# Side-chain swaps in a minibinder against a FAS1-like dehydratase domain

A phenylalanine, the first of an adjacent pair on a target strand, marks the site where this 67-residue, three-helix minibinder rests its second helix. The target is a FAS1-like dehydratase domain-containing protein from Chloroflexota, and the sequence may be only one domain of it.

Target sequence: MNIKYAKKELDREYYSGPFLITEKLIAQFKNLNITKNQSSIFDNNVSSAEICNLFMPSLHKPDIKIEFGNLVFFAGQTMDLLSDVSSGDTLTASTKLSNVYSKTGRSGKMVFIEWKIIFKNQKNEYVSKIKESFVRIET

Starting binder: MKKKYKVAYNMLRRLLIEFYVQGVPAEETLSRAKLAVKVAADIDDDDDDEYYKLYKEFKKIVNKYEN

Computed backbone of the complex, before any changes:
Amino acid sequence: MNIKYAKKELDREYYSGPFLITEKLIAQFKNLNITKNQSSIFDNNVSSAEICNLFMPSLHKPDIKIEFGNLVFFAGQTMDLLSDVSSGDTLTASTKLSNVYSKTGRSGKMVFIEWKIIFKNQKNEYVSKIKESFVRIET
Amino acid sequence: MKKKYKVAYNMLRRLLIEFYVQGVPAEETLSRAKLAVKVAADIDDDDDDEYYKLYKEFKKIVNKYEN
């Protein structure tokens, strides 16, 4: 049995931004990293390009009308960090749905949604390439 | 950081960003984090006990930022 969703959205590109990199935003990013230096949960050495993670919740993702799950969680990402980010930079992101699949765990069925994201700066240089996954569950 | 807990760390990092940057309330953030670490254990096919320790650590972080 396959997951019902809007398959026509697969590989369709959506754009977000521009995202202005300000000193305030860099300070917010550093504050998160400094606090993580006192915690076993998070890494304490990160590239400036990881600031892109602050925009991930704001990215334009279409409703793909998945017919499963009442709760969704970010399940992870891989990130290629390609260029540094400085105050005054403006970033744009392209987002596309790349995969939808299911697994069965102890708590029942899980549906995974994978997105591919590319961030570029104002010079049209790649900043990062990201693959991220979300998991949907029913409670 | 151990690679074993990669899924849980990713879930908690995203929840922290949503809390700190997007302004999601602490109560909602902690409720979702508690469930997230259980889901992460299920994805990894592993014991819940160690994953609950990650939630407790995350709770300390959220409480620090709230005050």
């Amino acid at each position: 049995m396959n997951i019902k969703y809007a398959k026509k959205e697969l590989d369709r590109e959506y754009y977000s931004g521009p995202f202005l990199i300000t000193e305030k935003l860099i300070a917010q990013f550093k504050n998160l990293n400094i606090t993580k230096n006192q915690s076993s949960i998070f890494d304490n050495n990160v590239s400036s390009a990881e600031i892109c993670n602050l925009f991930m919740p704001s990215l334009h993702k279409p409703d793909i009308k998945i017919e499963f799950g009442n709760l969704v969680f970010f399940a992870g990402q891989t990130m290629d960090l390609l260029s540094d980010v400085s105050s005054g930079d403006t970033l744009t992101a392209s987002t596309k749905l790349s995969n939808v699949y299911s697994k069965t765990g102890r708590s029942g069925k899980m549906v995974f949604i994978e997105w591919k994201i590319i961030f570029k700066n104002q010079k049209n240089e790649y900043v990062s390439k990201i693959k991220e996954s979300f998991v949907r569950i029913e409670t | 950081m151990k690679k074993k807990y990669k899924v849980a760390y990713n879930m908690l990092r995203r929840l922290l960003i949503e809390f700190y940057v997007q302004g999601v309330p602490a109560e909602e953030t902690l409720s979702r984090a508690k469930l997230a670490v259980k889901v992460a254990a299920d994805i990894d096919d592993d014991d819940d006990d160690e994953y609950y320790k990650l939630y407790k650590e995350f709770k300390k972080i959220v409480n620090k930022y709230e005050n």

All structures and binding changes here are computed predictions rather than experimental observations. Each variant is built on and compared with the reference, the best design so far.

## 1. p.Leu54Tyr

The helix 3 swap p.Leu54Tyr leaves predicted affinity about the same. Leucine only grazes target Ile41, and the larger tyrosine rests against it to no evident benefit. The starting design remains the reference.

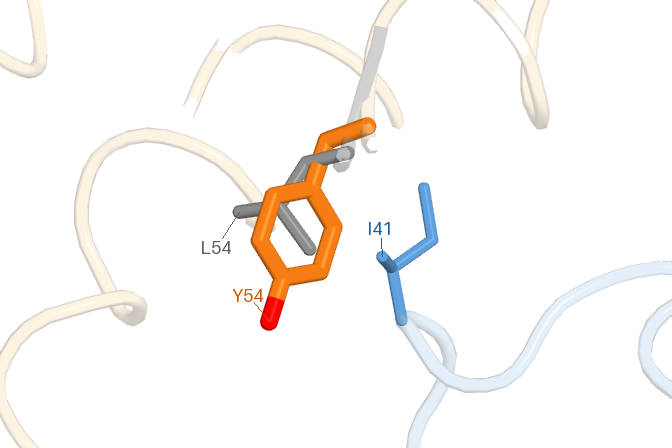
The p.Leu54Tyr swap beside target Ile41, with the old side chain gray, the new one orange and target residues blue. Only one of the repeated predictions is pictured each time, with dashes for its possible hydrogen bonds; the text goes by what most predictions agree on, which may be fewer bonds.

## 2. p.Gln22Tyr and p.Val39Tyr

Together, p.Gln22Tyr and p.Val39Tyr are predicted to improve binding greatly. On helix 1, Tyr22 keeps glutamine's contact with target Pro57, adds packing on Ser58, and hydrogen-bonds to Ser58 and the Leu54 backbone. Its ring and hydroxyl suit this partly polar patch. On helix 2, position 39 trades target Phe73 for Ile137. Neither swap can be credited alone, and both enter the reference.

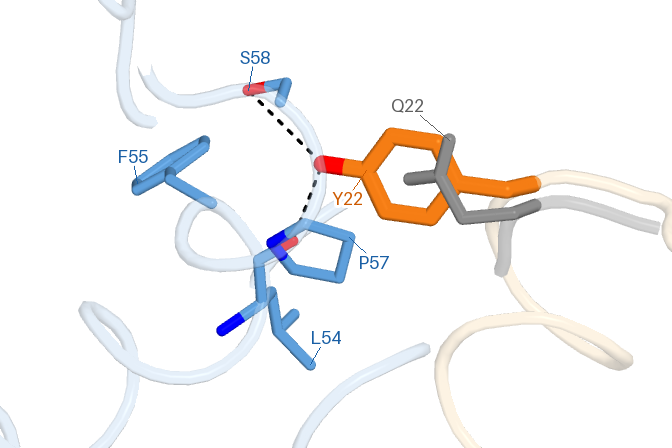
The p.Gln22Tyr swap with target Leu54, Phe55, Pro57 and Ser58.

## 3. p.Lys2Gly and p.Tyr22Ser

The variant with p.Lys2Gly and p.Tyr22Ser scores far below the reference. Loop position 2 has no lasting target contact either way, while the short Ser22 loses tyrosine's hold on target Leu54, Pro57 and Ser58. Binder Tyr20 also releases target Asn31. Losing the ring is the likelier cause, though glycine may contribute.

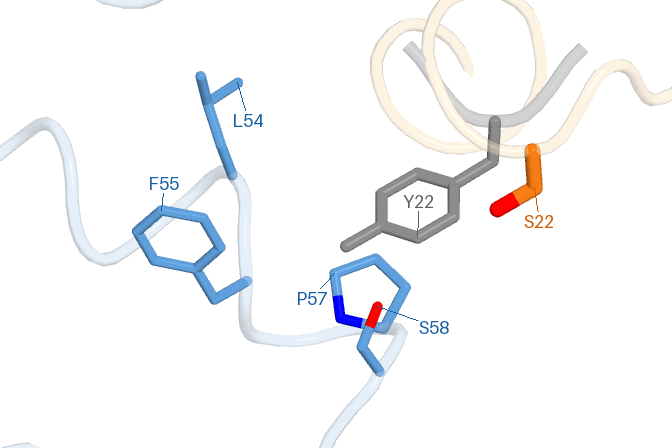
The p.Tyr22Ser swap with target Leu54, Phe55, Pro57 and Ser58.

## 4. p.Glu18Leu

Predicted affinity hardly moves with p.Glu18Leu, which is not retained. Both helix 1 side chains lie against target Pro57, suggesting that this contact needs no charge.

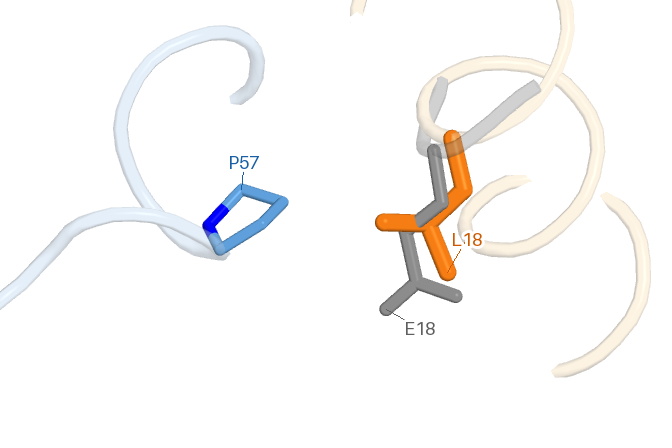
The p.Glu18Leu swap beside target Pro57.

## 5. p.Ala36Leu

The helix 2 swap p.Ala36Leu is expected to reduce affinity sharply. Leucine touches target Phe73 as alanine does, but binder Asn10 loses target Phe74 and binder Ile43 loses target Met110. Despite new contacts elsewhere, the added bulk may keep the helices from seating closely.

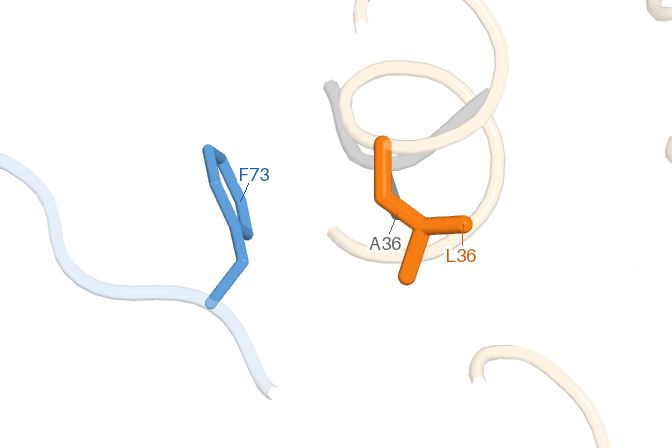
The p.Ala36Leu swap beside target Phe73.

## 6. p.Arg14Leu

With p.Arg14Leu on helix 1, predicted affinity is far lower. Arginine lies along target Pro57 and Phe74 and forms a salt bridge with Glu132. Leucine cannot pair with that charge, a plausible cause, but the variant cannot be placed reliably, so its contacts are unknown.

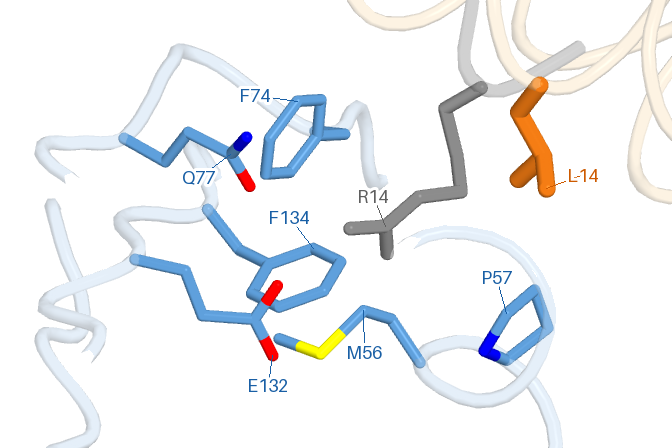
The p.Arg14Leu variant laid onto the earlier pose, with target Pro57, Phe74 and Glu132.

## 7. p.Tyr20Arg

The helix 1 swap p.Tyr20Arg is predicted to impair binding. Tyrosine covers target Gln28, Asn31 and Leu32 and hydrogen-bonds to Asn31, whereas arginine keeps only Leu32. A flat ring probably fits this surface better than a flexible, charged chain.

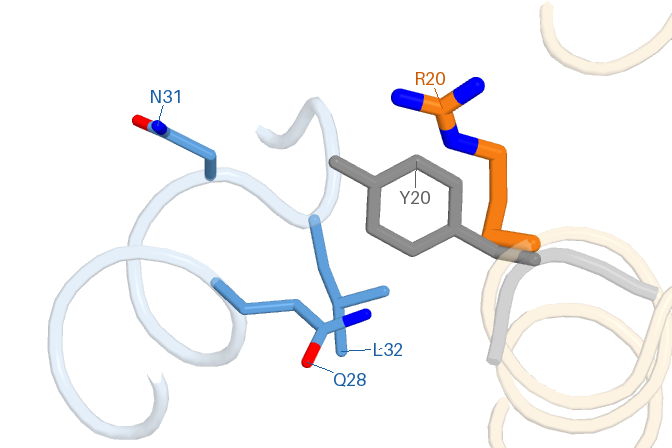
The p.Tyr20Arg swap with target Gln28, Asn31 and Leu32.

## 8. p.Arg14Phe and p.Tyr20His

Combining p.Arg14Phe and p.Tyr20His gives a variant that scores far below the reference. It removes the charge paired with target Glu132 and the hydroxyl available to target Asn31. No dependable binding geometry emerges, and the two effects cannot be separated.

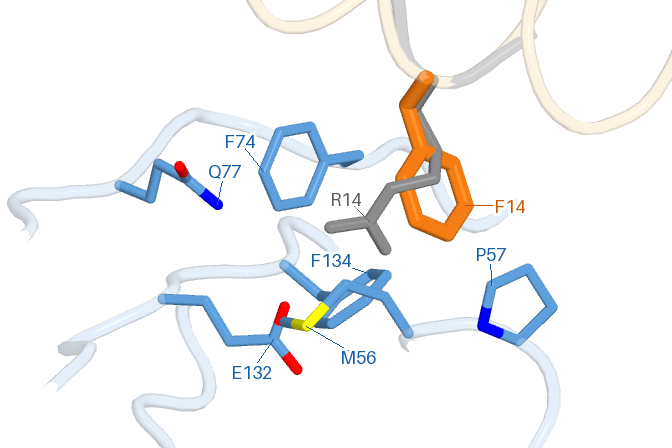
The p.Arg14Phe swap with target Pro57, Phe74, Glu132 and Phe134.

## 9. p.Asp42Glu

The helix 2 swap p.Asp42Glu scores about level with the reference, so aspartate stays. Either acid rests on target Arg106 and Ser107, hydrogen-bonding to both backbones and the serine side chain. This loop apparently tolerates the extra methylene.

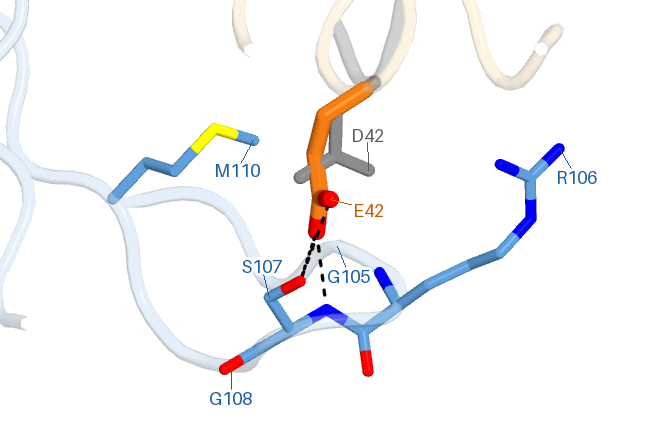
The p.Asp42Glu swap with target Gly105, Arg106 and Ser107.

## 10. p.Leu35Trp and p.Asp45Glu

The pair p.Leu35Trp and p.Asp45Glu is expected to reduce affinity greatly. On helix 2, leucine only brushes target Leu71 and Phe73, while tryptophan presses on both and on Thr139. In the binder's loop, Glu45 loses aspartate's salt bridge to target Arg106. Either crowding by the large ring or the lost charge pair could be responsible.

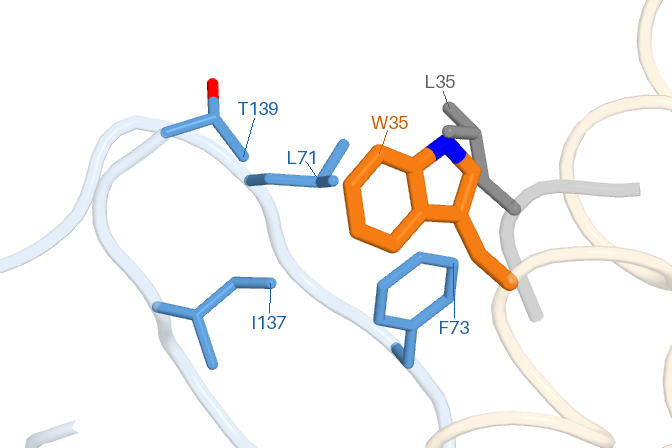
The p.Leu35Trp swap with target Leu71, Phe73, Ile137 and Thr139.

## 11. p.Asn10Gln

With p.Asn10Gln on helix 1, predicted affinity is higher. Asparagine touches target Phe74 and Gly76; glutamine gives up Phe74 but hydrogen-bonds to the Gln77 backbone, probably thanks to its longer reach. Nearby, binder Arg13 gains a salt bridge to target Glu50, and binder Arg14 adds contact with target Met56 and a hydrogen bond to Gln77. The swap joins Tyr22 and Tyr39 in the reference.

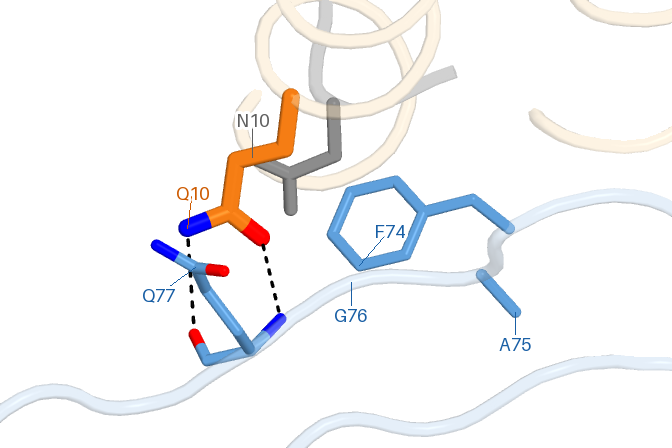
The p.Asn10Gln swap with target Phe74, Ala75, Gly76 and Gln77.

## 12. p.Arg13Gln

The helix 1 swap p.Arg13Gln is expected to leave affinity much as it is, and is not carried forward. Glutamine stays against target Ile34 and replaces the salt bridge to target Glu50 with hydrogen bonds to the Leu32 and Ile34 backbones. The gain may offset the loss.

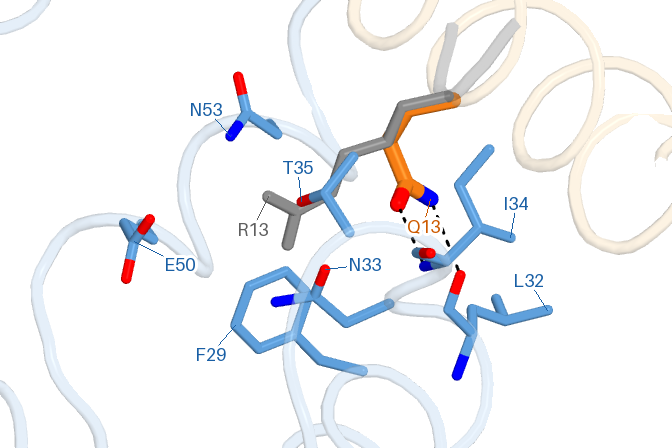
The p.Arg13Gln swap with target Leu32, Ile34 and Glu50.

## 13. p.Leu35Glu and p.Ala36Leu

Jointly, p.Leu35Glu and p.Ala36Leu are predicted to impair binding severely. The binder shifts, with position 35 still on target Phe73 and position 36 moving from Phe73 to Phe74. The backbone of binder Ala41 loses its hydrogen bond to target Arg106. Both charge and bulk may disturb this aromatic patch.

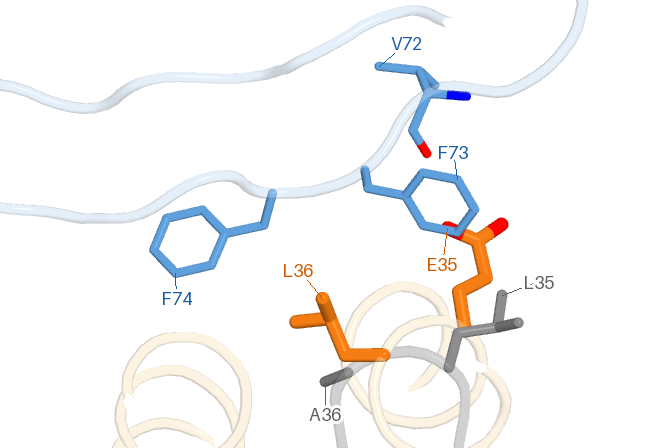
The p.Leu35Glu and p.Ala36Leu swaps with target Val72, Phe73 and Phe74, the old binder laid onto the new pose.

## 14. p.Arg13Gln and p.Ala36Leu

With p.Arg13Gln and p.Ala36Leu, predicted affinity is far lower. Binder Gln13 again exchanges target Glu50 for backbone hydrogen bonds, but the binder moves, and position 36 leaves target Phe73 without finding a stable partner. Since p.Arg13Gln alone is neutral, leucine is the probable cause.

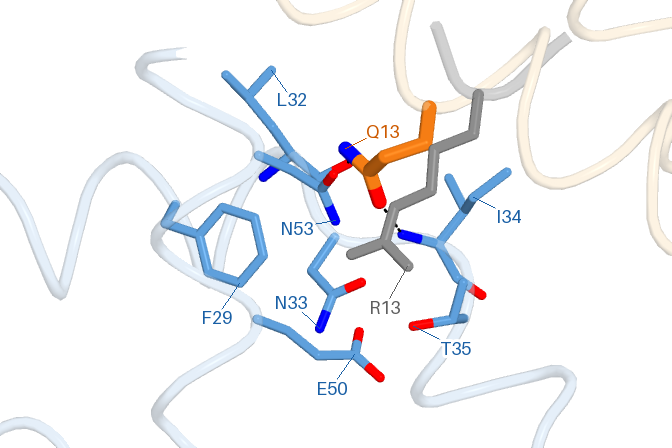
The p.Arg13Gln swap with target Leu32, Asn33, Ile34 and Glu50.

## 15. p.Leu35Glu

Alone, p.Leu35Glu scores far below the reference. Glutamate still meets target Phe73, but the binder repositions, and its Gln10, Met11 and Arg14 lose target Gly76, Ala75 and Pro57, respectively. A carboxylate is costly to strip of water, which probably makes it a poor partner for the nonpolar ring.

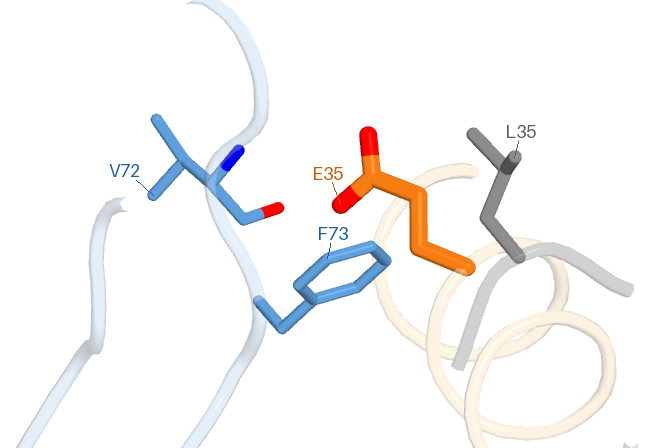
The p.Leu35Glu swap with target Val72 and Phe73, the old binder laid onto the new pose.

## 16. p.Ala36Leu

On the reference carrying Gln10, p.Ala36Leu is predicted to impair binding strongly. Leucine reaches target Phe74 as well as Phe73, yet the binder is displaced and helix 1 loses contacts with target Gly76, Ala75 and Met56. Every variant with Leu36 fares poorly, suggesting room for only a small side chain.

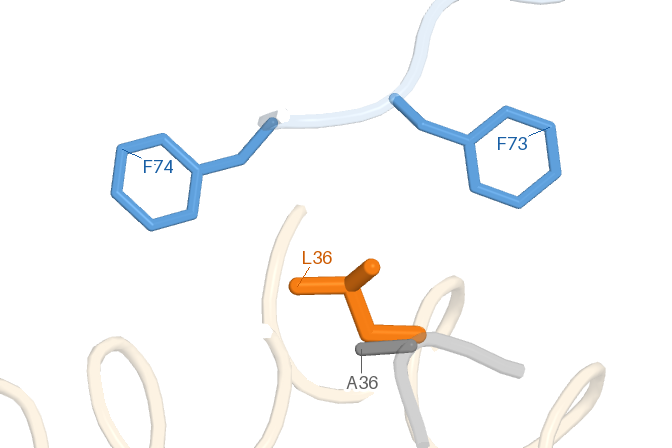
The p.Ala36Leu swap with target Phe73 and Phe74.

## 17. p.Arg14Phe

By itself, p.Arg14Phe is expected to reduce affinity greatly. Phenylalanine keeps target Pro57 and Phe74 and adds Phe134, but forfeits Met56, the Gln77 hydrogen bond and the Glu132 salt bridge. As with leucine here, nonpolar packing seems unable to replace arginine's charged tip.

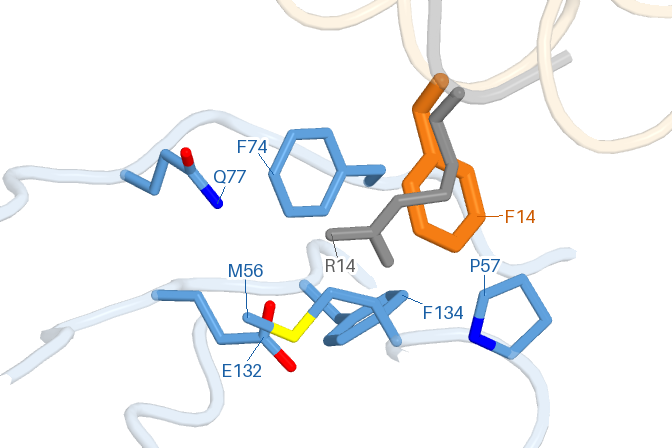
The p.Arg14Phe swap with target Met56, Pro57, Phe74, Gln77, Glu132 and Phe134.

## The best design

Variant 11, carrying p.Asn10Gln, p.Gln22Tyr and p.Val39Tyr, is the best overall. It scores far above the starting design, and its interface is predicted with confidence.

Final binder: MKKKYKVAYQMLRRLLIEFYVYGVPAEETLSRAKLAVKYAADIDDDDDDEYYKLYKEFKKIVNKYEN

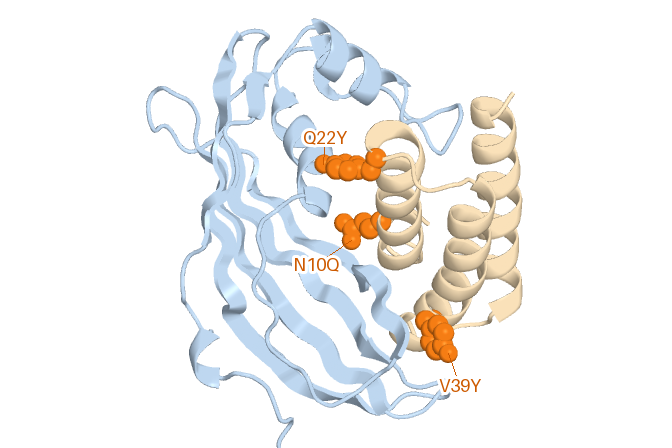
The whole final complex, target pale blue and binder pale orange, with side chains that differ from the start as orange spheres.

## What this target wants from a binder

On binder helix 1, the predictions favor side chains that both pack and make polar bonds. Gln10 reaches the backbone of target Gln77, Arg14 pairs with target Glu132, and Tyr20 bonds to target Asn31. Tyr22 against target Pro57 and Ser58 is also favored, although its gain is shared with Tyr39 on helix 2. Binder positions 13, 18 and 54 are more permissive, accepting glutamine, leucine and tyrosine, respectively.

On helix 2, the predictions favor modest nonpolar side chains against target Phe73, namely Leu35 and the small Ala36. Either acid at binder position 42 suits the target's Arg106–Ser107 loop.

In the binder, the predictions argue against leucine or phenylalanine at 14, arginine at 20, glutamate at 35 and leucine at 36. Serine at 22, tryptophan at 35 and glutamate at 45 are also suspect, though each appears only alongside another swap.